# Designing a nanobody against a four helix bundle protein

The target is a four helix bundle protein from a Halobacteriovoraceae bacterium.

Target sequence: MSKKFRTLDLSIEQYQAIKKLKLKGEIRSQIERAALSVCLNLQEGNAKLTQKERRRFFNIAYASQCEVQLVLKLENIADLEELANSVGGHCYRLQHRTQGH

Starting nanobody, numbered sequentially along the chain: EVQLVESGGGLVQPGGSLRLSCAASDYTFSRLAFGWYRQAPGKGREFVAAIFASGTTLYADSVKGRFTISRDNSKNTVYLQMNSLRAEDTAVYYCAAYKPGERLTEYWGQGTQVTVSS

The predicted pose of the binder on its target:
Amino acid sequence: MSKKFRTLDLSIEQYQAIKKLKLKGEIRSQIERAALSVCLNLQEGNAKLTQKERRRFFNIAYASQCEVQLVLKLENIADLEELANSVGGHCYRLQHRTQGH
Amino acid sequence: EVQLVESGGGLVQPGGSLRLSCAASDYTFSRLAFGWYRQAPGKGREFVAAIFASGTTLYADSVKGRFTISRDNSKNTVYLQMNSLRAEDTAVYYCAAYKPGERLTEYWGQGTQVTVSS
Repeated sequence: MSKKFRTLDLSIEQYQAIKKLKLKGEIRSQIERAALSVCLNLQEGNAKLTQKERRRFFNIAYASQCEVQLVLKLENIADLEELANSVGGHCYRLQHRTQGH
Repeated sequence: EVQLVESGGGLVQPGGSLRLSCAASDYTFSRLAFGWYRQAPGKGREFVAAIFASGTTLYADSVKGRFTISRDNSKNTVYLQMNSLRAEDTAVYYCAAYKPGERLTEYWGQGTQVTVSS
């Protein structure tokens, strides 16, 4: 019935975990924005019919994920590192898989 | 492999200014993100500022309004302008680069000393 999109599910888990962090100010705003952007662009890309449009959104999702992972490293948040690496690897492969050749 | 070389550290009086530079050796400089960290004697390493590949910047609350991170892609260099320096800013400052790929790869410079003292 429903089609599983494991990368999206992981990105939602990441977003929810980030919302629970005790980060403050601009740092909190930036990582929350970036983490939500991963989710939204994965959903948008998955809904597109052409590989060109899918690639466009998966590229944005990957760039946003790099921002998430950077902030986690800047704040030394090790307990989310494994989940973030998983989301990052999936986004990277989605980006490359849809580039075609 | 990204190599990073920091420079511009030194001794300065409170209220003074310094500009740190971080030269990067990577053909994909414009796709890298960069961060500045600092470590004072006897303390852990602390985030200072970051600049994403997009040009978006991020600052620790303790330095916001006093420090400005910037990048010059034509010179493969990242800068940290430090104004209104205080004794608490005394530390070794490290540049870090973050290279995208299947895994985000982290690279570090050797650090440059900043001392704020009367």

All structures and binding effects described here are model predictions, not experimental findings.

## 1. F52->N + Y98->V

In the starting nanobody, F52 in CDR2 packed against target E67 and L70, and Y98 in CDR3 against target L70 and K73. Replacing both was predicted to be strongly deleterious. No reliable pose emerged, perhaps because the smaller side chains left the target's hydrophobic L70 uncovered.

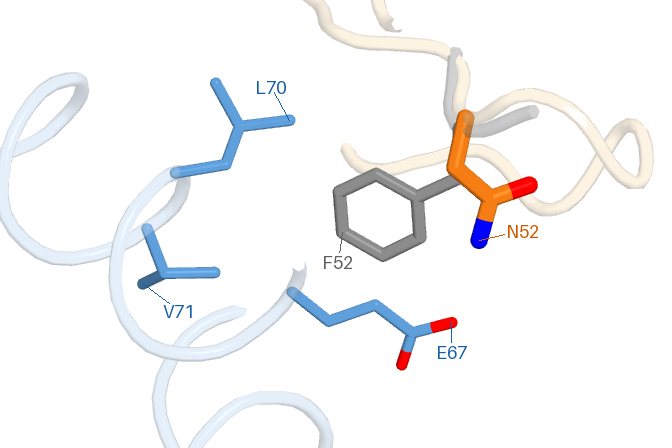
F52->N near target E67, L70 and V71, with the old side chain gray, the new one orange and target residues blue. Dashes in these pictures mark polar contacts in a single prediction; the discussion ignores those that don't recur across predictions.

## 2. Y98->L + P100->M

Y98 lay against target L70 and K73, and P100, also in CDR3, against target Y62. The variant ranked worse than the starting design. The model could not place it confidently, and either mutation might have been responsible.

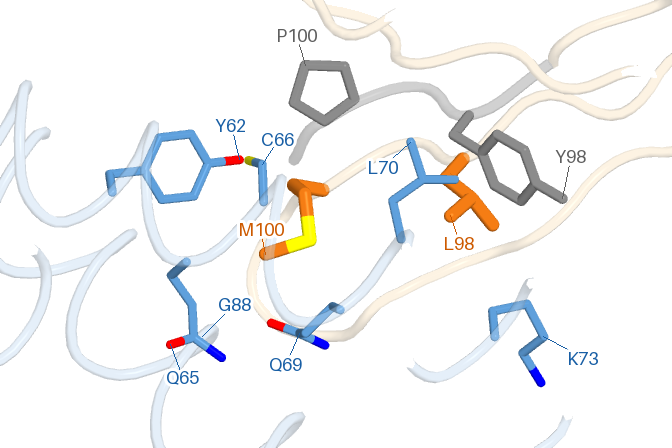
Y98->L + P100->M beside target Y62, C66, L70 and K73.

## 3. G101->Y

The backbone of CDR3 residue G101 formed a hydrogen bond with target Y62. Tyrosine here was expected to hurt greatly. The pose became uncertain, possibly because the loop needed glycine's flexibility or lacked room for a ring.

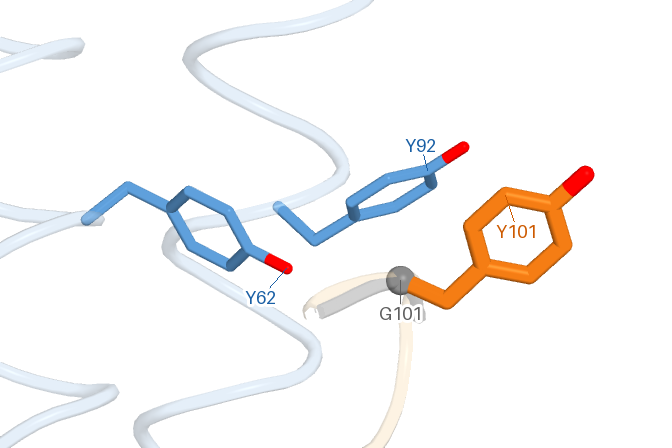
G101->Y near target Y62 and Y92.

## 4. K99->G

K99 in CDR3 had no consistent contact with the target. With glycine, the nanobody was far less likely to bind, by the model, and had no dependable pose. Contacts did not explain this, though glycine may have loosened the loop.

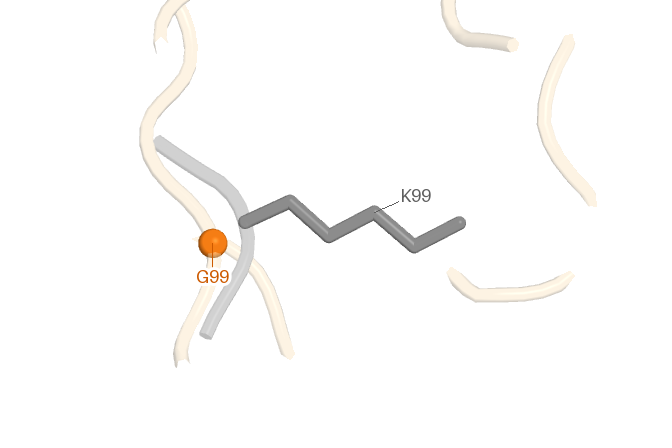
K99->G, with no target residue close enough to show.

## 5. F52->W

This mutation enlarged the ring resting on target E67 and L70. It ranked much worse. No convincing pose was found, suggesting that the indole was too bulky for this spot.

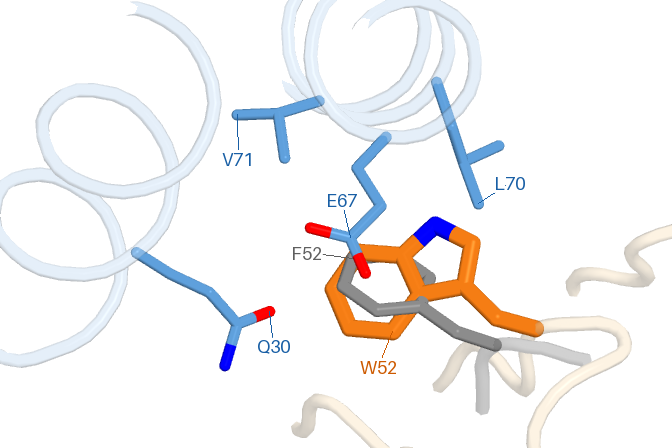
F52->W among target Q30, E67, L70 and V71.

## 6. P100->A

P100 had packed against target Y62. Alanine was predicted to be highly beneficial, and this variant became the working design.

The pose shifted. A100 packed against target Y62, Q65 and C66, and its backbone hydrogen-bonded to Y62. Binder R31 in CDR1 gained packing on target N59 and Y62 and a hydrogen bond to Q95. Binder Y37 and L58 lost touch with target L74 and E26, respectively, and G101 lost its bond to Y62. Removing proline's ring frees the backbone and restores an amide hydrogen, which probably let CDR3 settle against the helix.

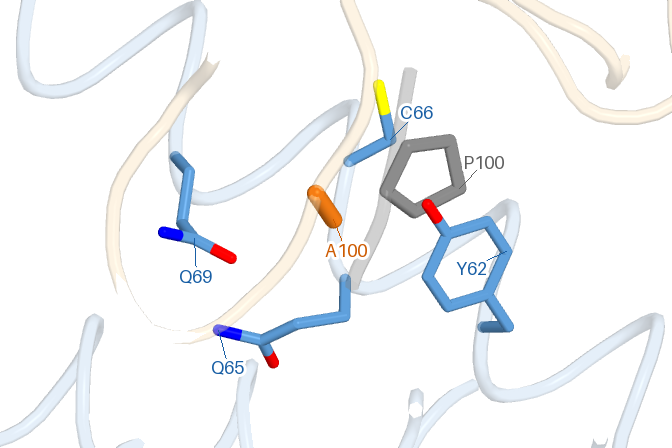
P100->A beside target Y62, Q65, C66 and Q69.

## 7. Y98->G + A100->N

Y98 now rested on target L70, while A100 sat against target Y62, Q65 and C66. The pair ranked far below the working design. No trustworthy pose remained, which could reflect the missing ring, crowding by asparagine, or both.

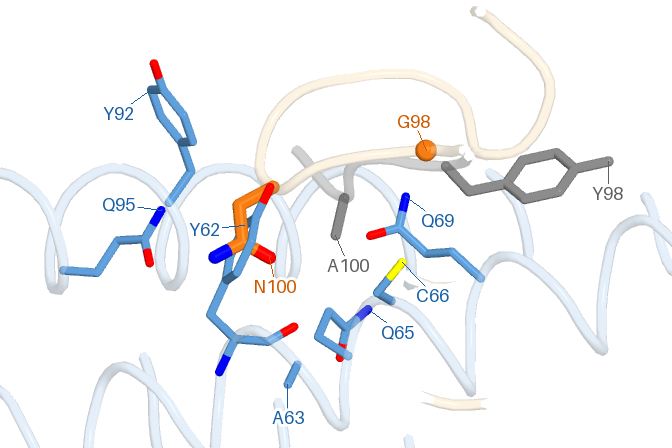
Y98->G + A100->N near target Y62, Q65, C66 and Q69.

## 8. Y98->V

Here only the tyrosine on target L70 was replaced. Valine was expected to hurt severely. The model settled on no clear pose, so a short, branched side chain apparently could not stand in for the ring.

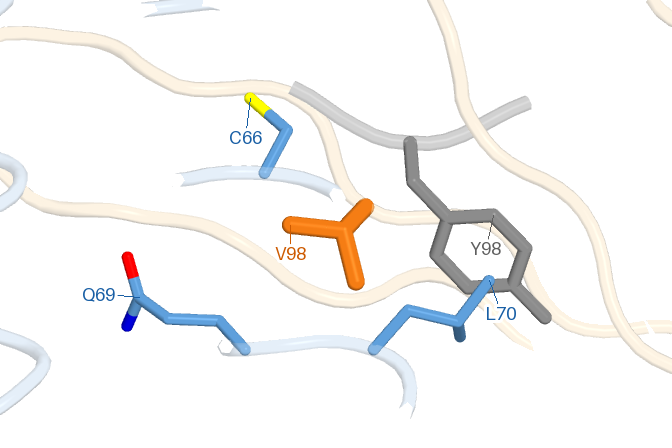
Y98->V near target C66, Q69 and L70.

## 9. F52->Y + Y98->L

Both original rings touched target L70, and F52 also reached target E67 and V71. The variant was much less likely to bind, by the model. Without a reliable pose, the added hydroxyl at 52 could not be judged apart from the lost ring at 98.

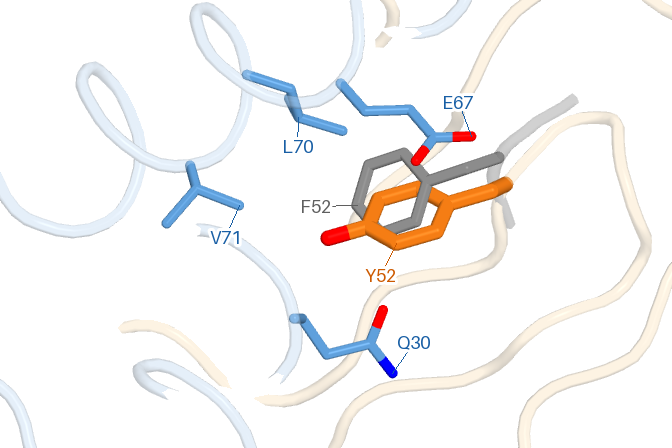
F52->Y among target Q30, E67, L70 and V71.

## 10. R103->I

R103 in CDR3 only grazed target Q69 and N85. Isoleucine was predicted to be very deleterious and left the pose unresolved. Such light contacts hardly explained this; a branched, hydrophobic residue may have disturbed the loop.

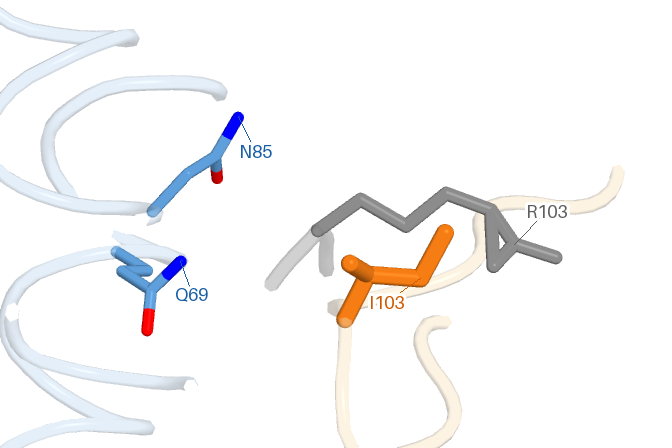
R103->I near target Q69 and N85.

## 11. Y98->L

Leucine was tried alone in place of the ring on target L70. It ranked far worse, with no confident placement. Hydrophobicity alone seemed insufficient at 98, and this mutation could account for trial 9 without implicating Y52.

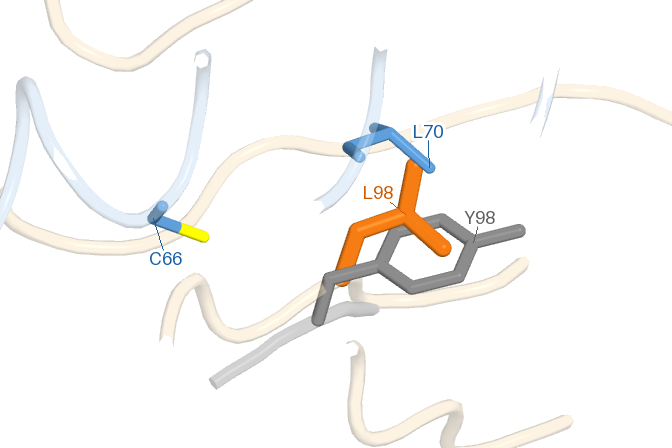
Y98->L beside target C66 and L70.

## 12. T57->Y + L104->K

The backbone of T57 in CDR2 hydrogen-bonded to target Q30, while L104 in CDR3 packed against target Q69, L70 and K73. Together the mutations were expected to help, and both entered the working design.

Y57 merely brushed target Q30, and K104 made no lasting contact. Binder Y27 gained a hydrogen bond to target H96, and Y98 gained a hydrogen bond and packing with target Q69. Binder G101 lost backbone bonds to target Q69 and G89, and A100 left target Q65. Any benefit was probably indirect, and neither mutation could be credited alone.

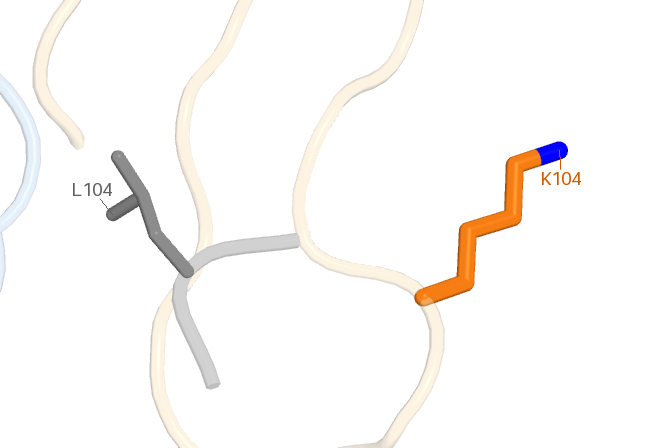
L104->K, with no target residue near enough to draw.

## 13. Y27->R + F52->Y

Y27 in CDR1 hydrogen-bonded to target H96, and F52 packed against target E67, L70 and V71. This variant was more likely to bind, by the model, and became the working design.

R27 scarcely reached target H96. Y52 kept target E67 and L70, adding packing and a hydrogen bond with Q30. Binder A50, Y57 and L58 engaged target L70, Q30 and E26, respectively, while S54 and T56 lost their hydrogen bonds to the target. Tyrosine plausibly suited a site where hydrophobic and polar surfaces meet, although R27 may have contributed.

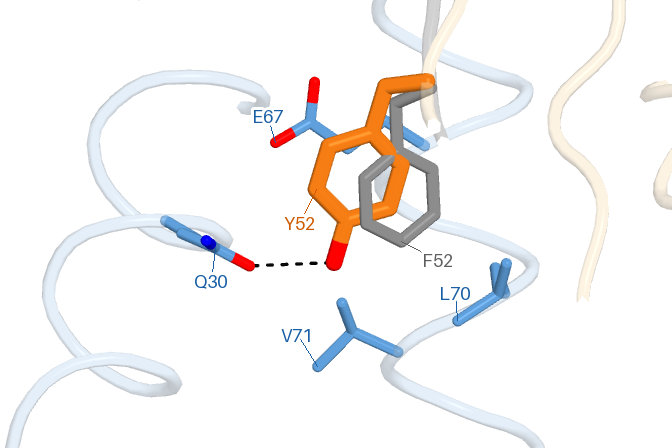
F52->Y beside target Q30, E67, L70 and V71.

## 14. R31->S + Y52->F

R31 packed against target N59, Y62 and A63 and hydrogen-bonded to Q95. Y52 lay on target Q30, E67 and L70, hydrogen-bonding to Q30. The combination was predicted to be deleterious.

S31 retained only target Y62 and A63, while F52 traded Q30 for V71. Binder Y98 regained target Q69, but A33, A50 and A100 each lost some packing. The two missing hydrogen bonds were a likely cause, though their shares were unknown.

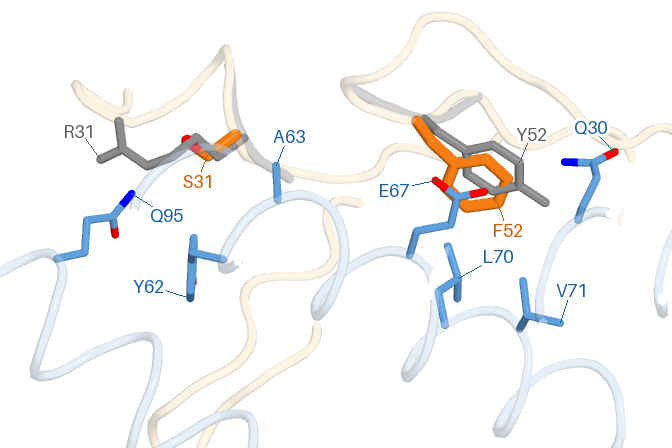
R31->S + Y52->F near target Q30, Y62, L70 and Q95.

## 15. F34->Y + E106->D

F34 in CDR1 made marginal contact with target L70, and E106 in CDR3 packed against target K73. The variant ranked much worse.

D106 added a salt bridge to target K73, but Y34 made no steady contact. Binder Y52 lost its hydrogen bond to target Q30, and A33 and A50 lost packing on target C66 and L70, respectively. Position 34 usually faces the nanobody's core, so a buried hydroxyl may have displaced the nearby loops.

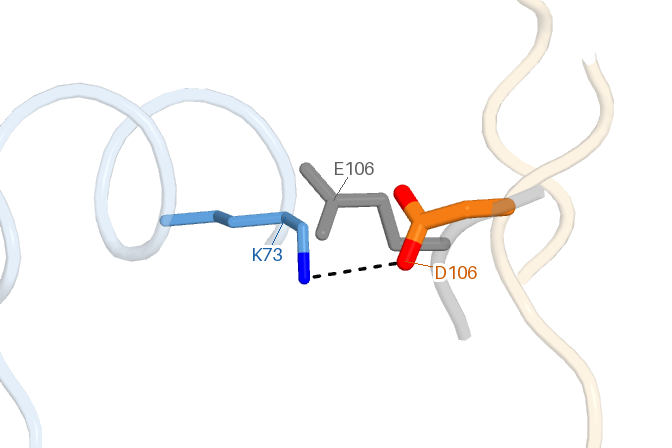
E106->D beside target K73.

## 16. Y98->K + T105->S

Y98 covered target L70 and K73, and T105 in CDR3 touched target Q69. These mutations were expected to hurt badly, and no reliable pose was obtained. Lysine removed the ring and put a positive charge near target K73, a plausible cause, though serine was not tested separately.

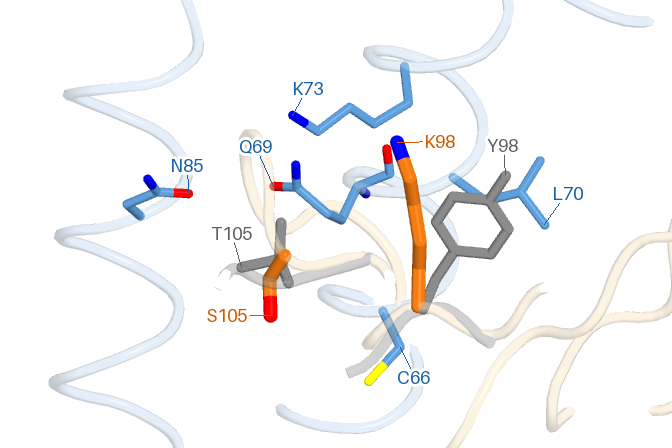
Y98->K + T105->S near target Q69, L70 and K73.

## 17. G35->A + Y98->W

G35 in CDR1 lay just within reach of target L70, and Y98 packed against target L70 and K73. The pair was predicted to be strongly deleterious.

A35 packed on target L70, and W98 on Q69, L70 and K73, but binder A50 lost target L70 and T105 lost target Q69. The added bulk may have pushed these neighbors away, so new contacts did not mean a better fit.

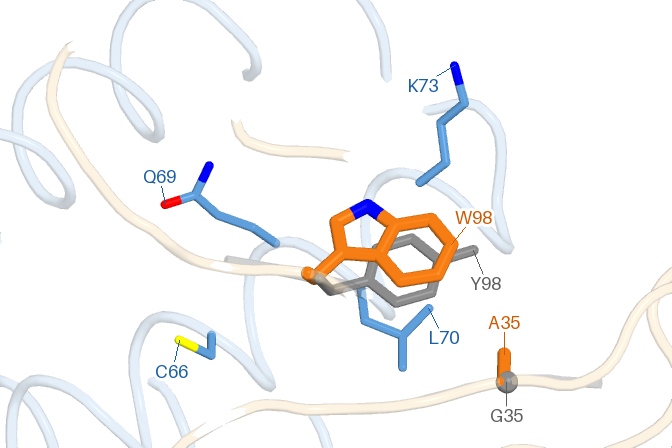
G35->A + Y98->W around target C66, Q69, L70 and K73.

## 18. E102->S

E102 in CDR3 formed a salt bridge with target R93, packed on G89 and hydrogen-bonded to N85 through its backbone. Serine was predicted to be roughly neutral, and the working design kept glutamate.

S102 only skimmed target N85, and binder T105 lost target Q69. The salt bridge seemed to add little, perhaps because water competed for both charges.

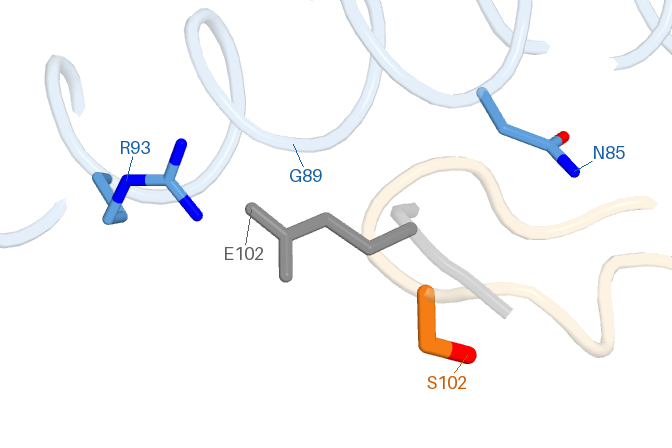
E102->S near target N85, G89 and R93.

## What this target wants from a binder

The best design came from trial 13 and carried Y27->R + F52->Y + T57->Y + P100->A + L104->K. It ranked far better than the start, with a confidently predicted interface.

Final sequence: EVQLVESGGGLVQPGGSLRLSCAASDRTFSRLAFGWYRQAPGKGREFVAAIYASGTYLYADSVKGRFTISRDNSKNTVYLQMNSLRAEDTAVYYCAAYKAGERKTEYWGQGTQVTVSS

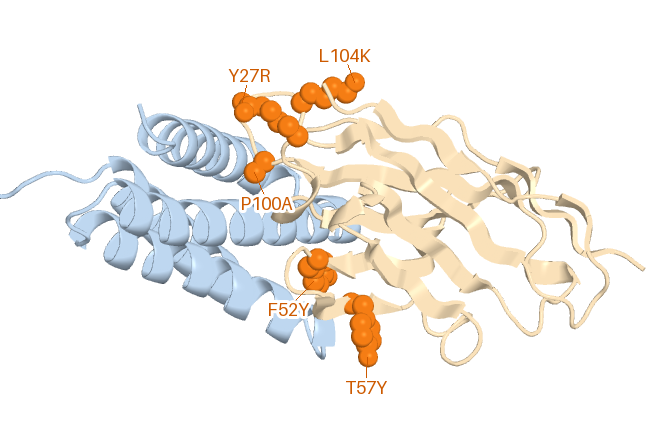
The final complex, with the target pale blue, the binder pale orange and side chains that differ from the start as orange spheres.

The predictions favor covering target L70 with two single-ring aromatics, flanked by small A33 and A50. Tyrosine at binder position 98 also reaches target K73, and every variant replacing it ranked worse. At 52, tyrosine can hydrogen-bond to target Q30, although its benefit was never isolated.

The clearest single gain came from alanine at binder position 100, against target Y62, Q65 and C66. Beside it, the long polar side chain of binder R31 spans target N59, Y62, A63 and Q95. Hydrophobic binder F47 and L58 extend the interface to target L74 and I27.

The predictions argue against tryptophan at 52, proline at 100, and added bulk at 34 or 35, though those last two were tested only in pairs. They favor keeping binder K99, G101 and R103, which may shape CDR3. Salt bridges appear secondary: losing the one to target R93 changed little, and gaining one to target K73 did not rescue its variant.